The target is a DUF1318 domain-containing protein from Gammaproteobacteria. Its binding site is mostly helical, with lysines set among nonpolar side chains. The binder is a 94-residue minibinder.

Target sequence: MKASKLLVTFTALSMAFSAWALSLDSAKNQGLVGETASGYLAAVSSNAQVQALIDDVNAKRKAKYQQLAKKNGISLSQVEALAGKKAIEKTAKGHYVKVNGSWVKK

Starting binder: EEEEEEEEESESEFVRRMRRLFRAYLRRVRREGGGDEALPRFLAEAIEYYMELSDEDQRFFLSELREMYKEGKLDPRLYKALLDIIASLDDMFQ

This is the structural model for those sequences.
């Protein structure tokens, strides 16, 4: 059975390929993603490219939030909430933020 | 333009609110019996306050924070932690 070797190789190539498909700035300009109070991106309009971007950005953000929380002795959830407030505050006019479960254009 | 030089001794409403924040922290430390245990809670509260300020008031907040640190009126660990958290978040969402 050789399916497991092929699957591992294909998965690695897919992850690298996804990193090149759609930029965060482009996704925000097109109204495809937005910032949330959680400190993480969410899809306004989802497809495979959008979800791959969100997964990549959010994984990198979580790693940074964990690092900052540990370094300063505060909880991950506190860092995430602070980051979410900052992300929403800094969102450019015309881009989406999620407020009380609904998407609002800034 | 230096028409506001005569106000150097008067306390702005912003500075008064900022000092109330830090006084509330000190009162909490005395009531809870441990400065080190209160630091993480205060950090979260201070950063939340900072994040709600305008860009101009954020710069003024950092300036006043530095002044308090220079005067020995601010715990060095609190100052350095606030700067680290603020700078890290600003860098992420520039």

All structures and outcomes here come from computation, not from experiment. Each trial edits the best binder so far, called the current lead, and its edits carry forward only if it takes over that role.

## Trial 1: position 81

Binder Ala81 only grazes target Asn72. What does changing alanine 81 to methionine do?

Predicted affinity is about the same, so the start remains the current lead. Methionine packs against Asn72, but a nonpolar chain may gain little from a polar amide.

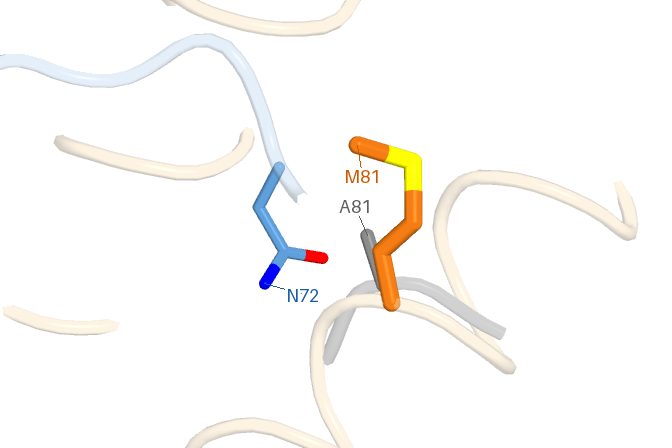
Alanine 81 to methionine beside target Asn72, with the old side chain gray, the new one orange and target residues blue. Only one of the repeated predictions is pictured each time, with dashes for its possible hydrogen bonds; the text counts only contacts that most of the models share.

## Trial 2: positions 1 and 81

Binder Glu1 has no lasting target contact, and Ala81 brushes target Asn72. How do glutamate 1 to serine and alanine 81 to serine fare?

The pair ranks better and becomes the current lead. Ser81 hydrogen-bonds to Asn72, while Ser1 stays uninvolved. That bond is the likelier cause, though neither edit is tested alone.

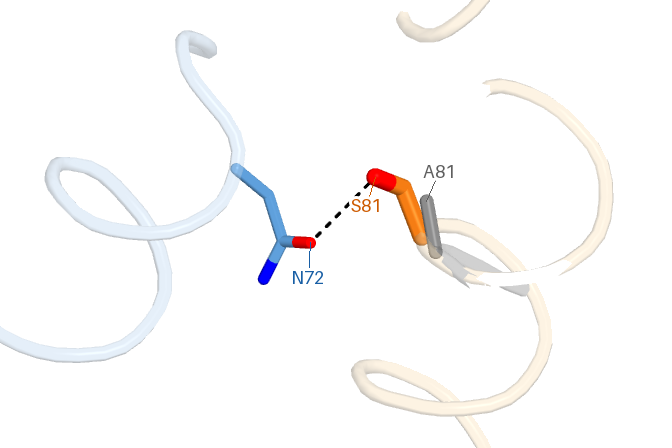
Alanine 81 to serine beside target Asn72.

## Trial 3: positions 84, 85 and 89

Binder Asp84 forms a salt bridge with target Lys71 and a hydrogen bond with Asn72. Binder Ile85 rests on target Asn72, and Leu89 on target Tyr65, Leu68, Leu82 and Ala83. What follows from aspartate 84 to asparagine, isoleucine 85 to threonine and leucine 89 to glycine?

The modelled interaction gets much weaker, and the binder cannot be placed reliably. Glycine probably leaves a nonpolar patch uncovered and loosens the helix, but the other edits may contribute.

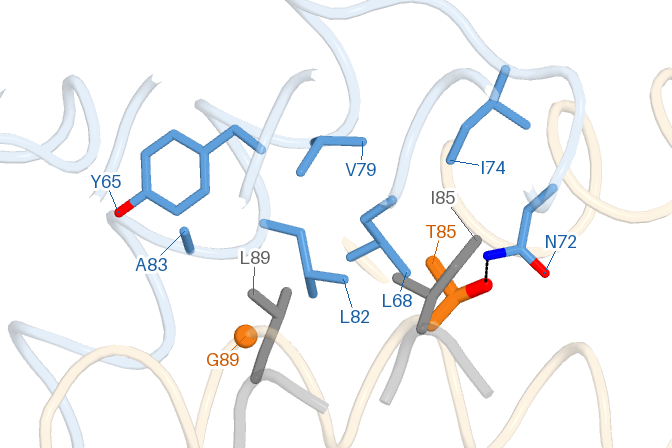
Leucine 89 to glycine and isoleucine 85 to threonine near target Leu68, Asn72, Leu82 and Ala83.

## Trial 4: positions 44, 48 and 51

Binder Ala44 skims target Ile74 and Gln78, Glu48 skims target Gln78, and Met51 lies against target Ala81, Leu82 and Lys85. What comes of alanine 44 to threonine, glutamate 48 to alanine and methionine 51 to isoleucine?

Predicted affinity is higher, and all three enter the current lead. Thr44 packs on target Gln78 and Leu82, Ala48 on target Lys85, and Ile51 on target Leu82, Lys85, Lys86 and Glu89. Binder Glu52 also gains a salt bridge to Lys85. This helix seems to seat more closely, although no single edit can take the credit.

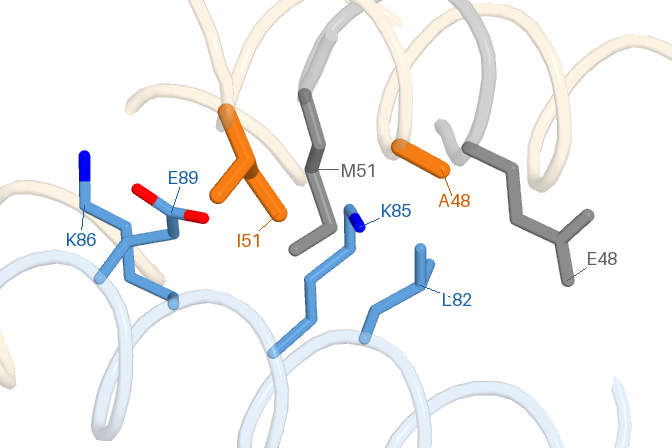
Methionine 51 to isoleucine and glutamate 48 to alanine near target Leu82, Lys85, Lys86 and Glu89, with the old binder laid onto the new pose.

## Trial 5: positions 40, 43 and 92

Binder Pro40 sits on target Ile74, Leu43 grazes target Asn72 and Ile74, and Met92 covers target Arg61, Lys64 and Tyr65. How does the design respond to proline 40 to phenylalanine, leucine 43 to tyrosine and methionine 92 to tryptophan?

It ranks worse. Tyr43 packs on Ile74, but Phe40 only brushes target Gly73, and Trp92 loses Tyr65. Together, the rings may be too bulky for the existing fit.

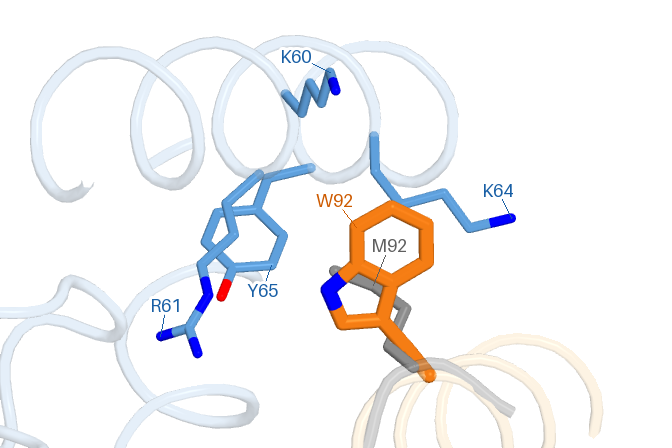
Methionine 92 to tryptophan near target Arg61, Lys64 and Tyr65.

## Trial 6: positions 47 and 89

Binder Ile47 and Leu89 both meet target Leu82, and Leu89 also reaches target Ala83. What happens with isoleucine 47 to lysine and leucine 89 to glutamate?

The pair is computed to be highly unfavorable, and no dependable binding arrangement emerges. Burying charges against nonpolar residues costs them their surrounding water, which probably explains the result.

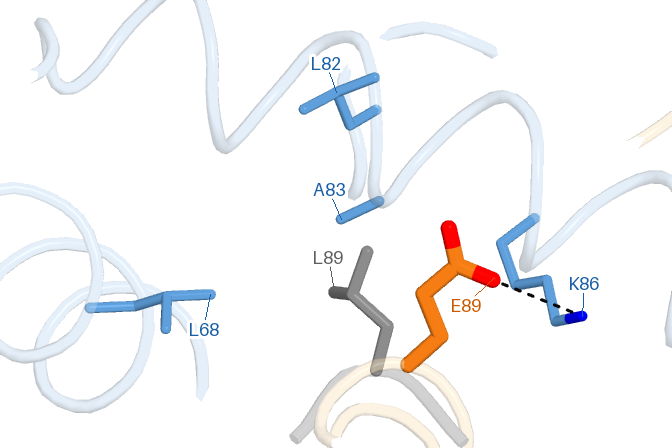
Leucine 89 to glutamate near target Leu68, Leu82, Ala83 and Lys86.

## Trial 7: positions 85, 88 and 93

Binder Ile85 contacts target Asn72, Ser88 target Leu68, and Phe93 target Arg61, Ala83, Lys86 and Ala87. What is the effect of isoleucine 85 to valine, serine 88 to threonine and phenylalanine 93 to methionine?

The modelled interaction hardly changes. Val85 adds Leu68, Thr88 keeps it, and Met93 retains Lys86 and Ala87. Small gains and losses may cancel.

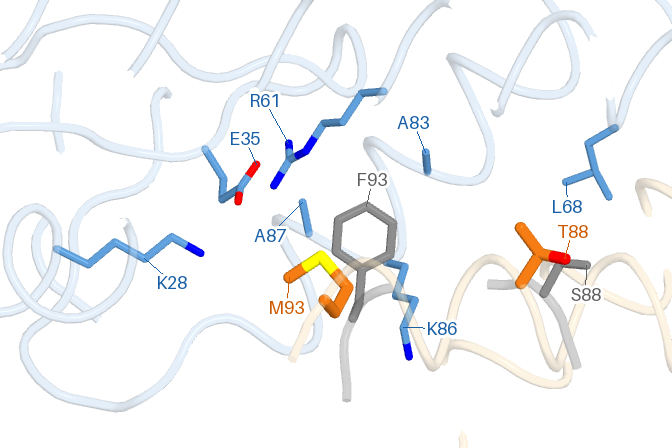
Phenylalanine 93 to methionine and serine 88 to threonine near target Arg61, Leu68, Lys86 and Ala87.

## Trial 8: position 93

Binder Phe93 lies among target Arg61, Ala83, Lys86 and Ala87. Where does phenylalanine 93 to leucine leave the design?

It ranks level with the current lead. Leucine trades Arg61 for target Lys90 and keeps the rest, suggesting that nonpolar bulk matters more here than an aromatic ring.

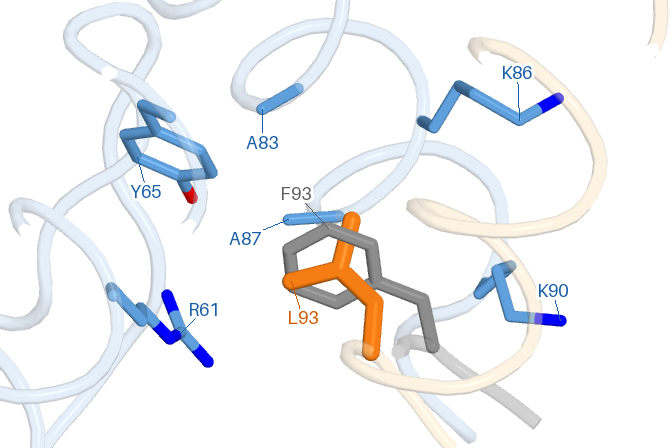
Phenylalanine 93 to leucine near target Ala83, Lys86, Ala87 and Lys90.

## Trial 9: position 58

Binder Gln58 just reaches target Lys86. What does glutamine 58 to tyrosine bring?

Predicted affinity is lower. Tyrosine hydrogen-bonds to target Lys86 and Glu89, but binder Ile47 leaves target Leu82, and binder Asp55 nears the like-charged Glu89. The new bonds may come at the cost of a poorer overall fit.

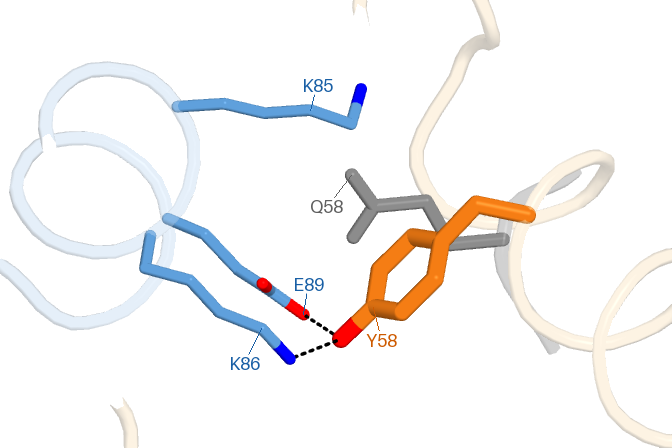
Glutamine 58 to tyrosine near target Lys85, Lys86 and Glu89, with the old binder laid onto the new pose.

## Trial 10: position 93

Binder Phe93 still contacts target Arg61, Ala83, Lys86 and Ala87. How does phenylalanine 93 to tyrosine compare?

The modelled interaction gets weaker. Tyrosine hydrogen-bonds to target Tyr65 and reaches target Lys90, but gives up Ala83 and Lys86. Its hydroxyl may pull the ring out of a spot that suits nonpolar side chains.

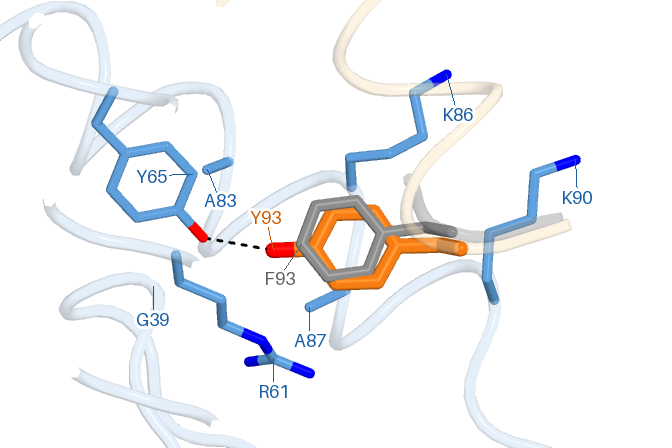
Phenylalanine 93 to tyrosine near target Arg61, Tyr65, Ala87 and Lys90.

## Trial 11: positions 44, 84 and 93

Binder Thr44 meets target Gln78 and Leu82, Asp84 bonds to target Lys71 and Asn72, and Phe93 spans target Arg61, Ala83, Lys86 and Ala87. What results from threonine 44 to valine, aspartate 84 to proline and phenylalanine 93 to methionine?

Predicted affinity holds steady. Val44 packs on target Ile74 and Gln78, and Met93 on target Lys86, Ala87 and Thr91. Pro84 loses both bonds, so they appear dispensable here, perhaps offset by a new salt bridge from binder Asp55 to target Lys90.

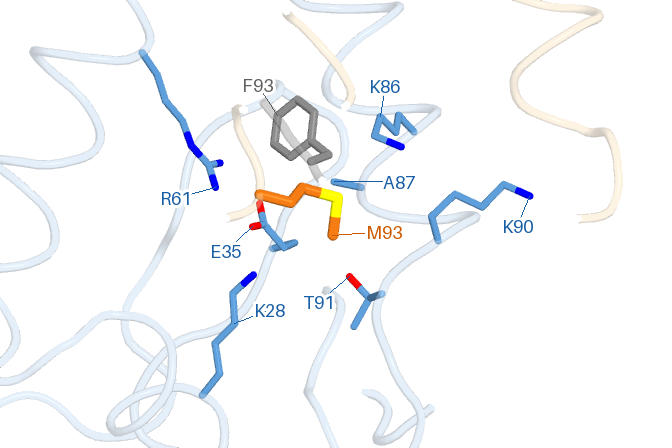
Phenylalanine 93 to methionine near target Lys86, Ala87 and Thr91.

## Trial 12: position 52

Binder Glu52 forms a salt bridge with target Lys85. How does glutamate 52 to serine turn out?

The edit is computed to be favorable and joins the current lead. Serine makes only faint contact with Lys85. The contacts do not explain the gain, though exposed salt bridges often contribute little.

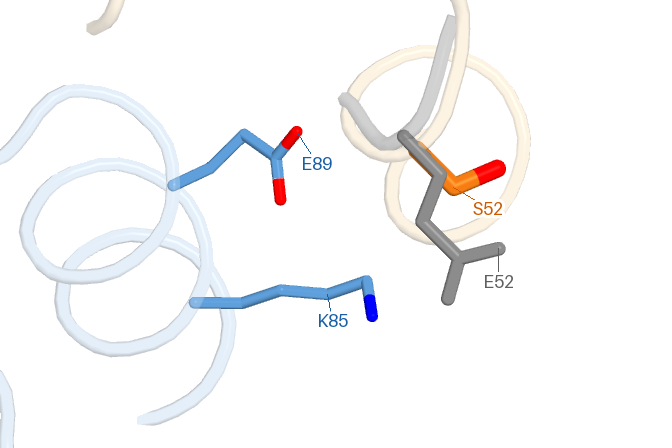
Glutamate 52 to serine near target Lys85 and Glu89.

## Trial 13: position 40

Binder Pro40 rests against target Ile74. What does proline 40 to alanine do?

The modelled interaction gets stronger, giving a new current lead. Alanine keeps the same contact, so the benefit may lie in the backbone, since alanine generally suits a helix better than proline.

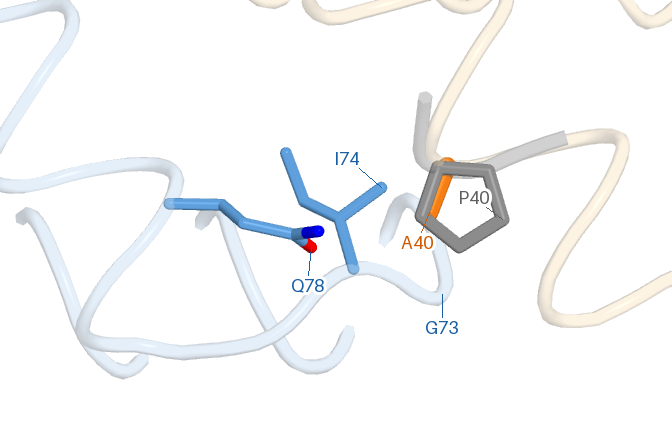
Proline 40 to alanine near target Gly73, Ile74 and Gln78.

## Trial 14: positions 47 and 63

Binder Ile47 packs against target Leu82, while Ser63 has no regular partner on the target. What about isoleucine 47 to valine with serine 63 to glutamate?

The ranking is essentially unchanged. Valine still reaches Leu82 and Glu63 makes no lasting contact, so a smaller nonpolar residue seems adequate at 47.

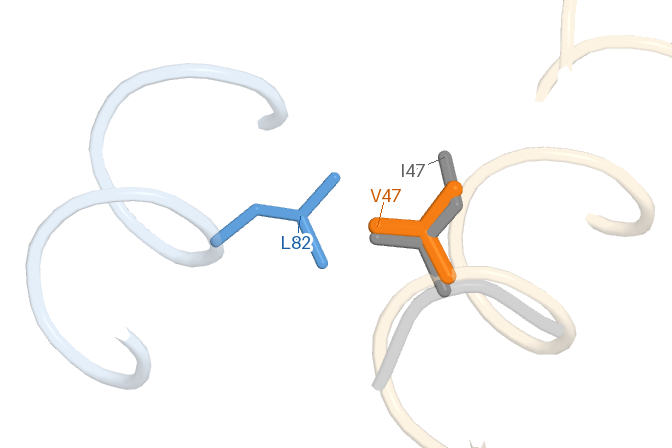
Isoleucine 47 to valine beside target Leu82.

## Trial 15: positions 2, 55 and 85

Binder Glu2 has no stable target contact, Asp55 now forms a salt bridge with target Lys90, and Ile85 meets target Asn72. How do glutamate 2 to serine, aspartate 55 to arginine and isoleucine 85 to valine perform?

Predicted affinity is far lower. Ser2 stays uninvolved and Val85 adds target Leu68, while Arg55 puts a positive charge beside Lys90. Repulsion is a plausible cause, though it is not isolated.

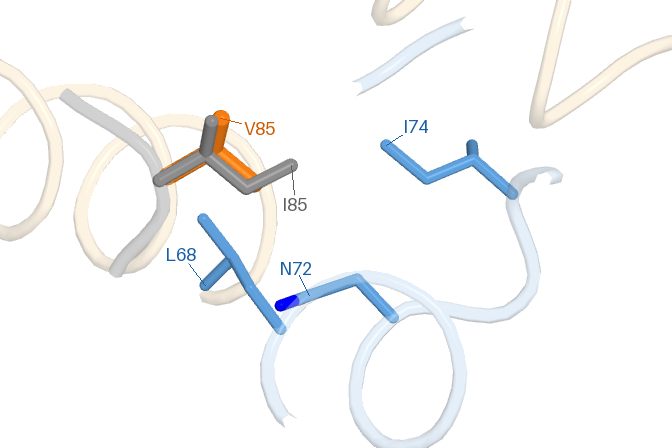
Isoleucine 85 to valine near target Leu68, Asn72 and Ile74.

## Trial 16: position 66

Binder Arg66 makes no consistent contact with the target. What is the result of arginine 66 to tyrosine?

The edit is computed to be neutral, probably because tyrosine also stays clear of the interface.

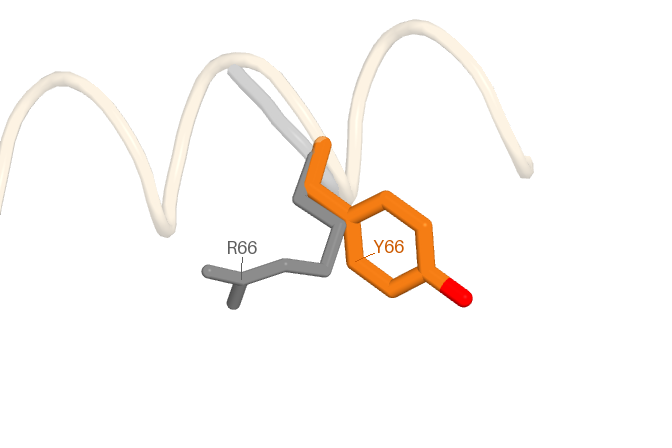
Arginine 66 to tyrosine, with no target residue close enough to draw.

## Trial 17: positions 84, 87 and 90

Binder Asp84 bonds to target Lys71 and Asn72, Ala87 has no steady partner, and Asp90 pairs with target Lys86. What follows from aspartate 84 to asparagine, alanine 87 to serine and aspartate 90 to glutamate?

The design ranks much worse. Asn84 merely grazes Lys71, Ser87 adds no contact, Glu90 keeps its salt bridge, and binder Asp55 loses target Lys90. Since a design with proline at 84 held level, the lost bonds there may not be the whole explanation.

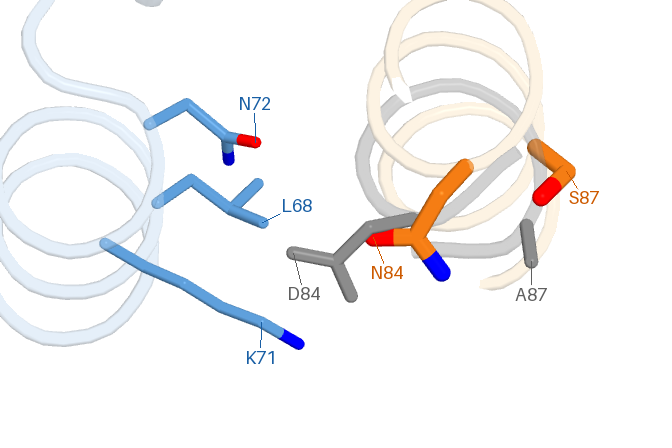
Aspartate 84 to asparagine and alanine 87 to serine near target Leu68, Lys71 and Asn72.

## Trial 18: positions 85 and 90

Binder Ile85 lies on target Asn72, and Asp90 pairs with target Lys86. What comes of isoleucine 85 to valine and aspartate 90 to glutamate?

The modelled interaction gets far weaker. Both contacts survive, so they offer no explanation. Glutamate 90 is suspect because both designs carrying it fall sharply, but valine 85, tolerated in trial 7, also appears in trial 15's decline.

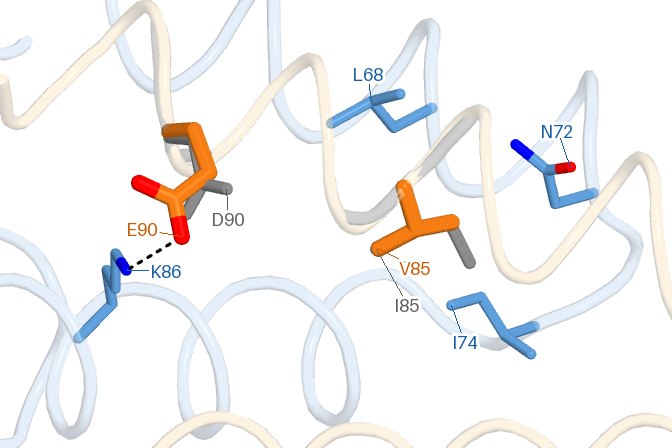
Isoleucine 85 to valine and aspartate 90 to glutamate near target Leu68, Asn72, Ile74 and Lys86.

## Trial 19: position 74

Binder Leu74 sits in a loop without lasting target contact. How does leucine 74 to isoleucine fare?

Predicted affinity barely moves, likely because isoleucine is similar and does not engage the target either.

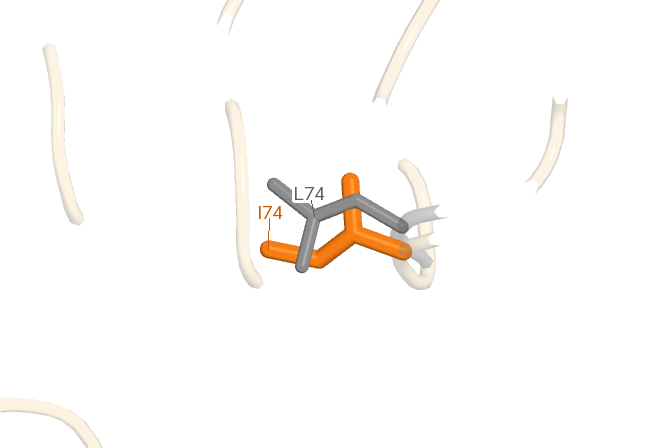
Leucine 74 to isoleucine, with no target residue near enough to show.

## What this target wants

The best design is the current lead from trial 13, which combines the edits of trials 2, 4, 12 and 13. It ranks far better than the start, and its interface is predicted with confidence.

Final binder: SEEEEEEEESESEFVRRMRRLFRAYLRRVRREGGGDEALARFLTEAIAYYISLSDEDQRFFLSELREMYKEGKLDPRLYKSLLDIIASLDDMFQ

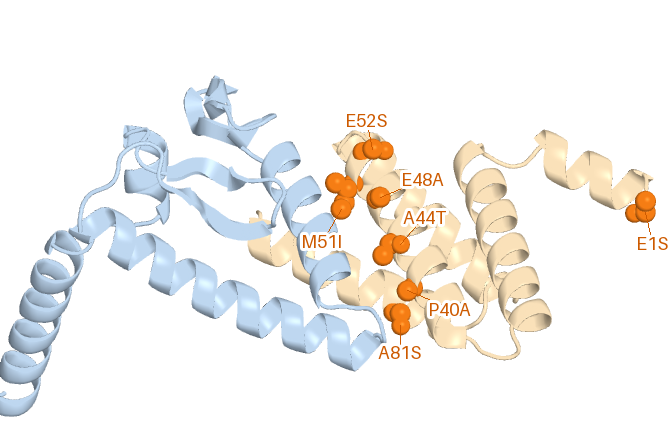
The final complex, with the target pale blue, the binder pale orange and side chains that differ from the start as orange spheres.

Two binder helices carry most of the interface. The predictions favor nonpolar side chains at binder positions 47, 51 and 89 around target Leu82, with Met92 over target Tyr65. Position 93 accepts phenylalanine or leucine, and methionine in combination with other edits. Compact residues are favored along one helix: Ala40, Thr44, Ala48 and Ser52.

On the polar side, the predictions favor binder Ser81 beside target Asn72, and aspartates at 55 and 90 facing target Lys90 and Lys86. Binder Asp84 pairs with target Lys71 but seems more replaceable.

They disfavor tyrosine at binder position 58 or 93, despite the added hydrogen bonds. On evidence from combined edits, they also argue against charges at 47 and 89, glycine at 89, arginine at 55, glutamate at 90 and large rings placed together at 40, 43 and 92, and they leave isoleucine the safer choice at 85.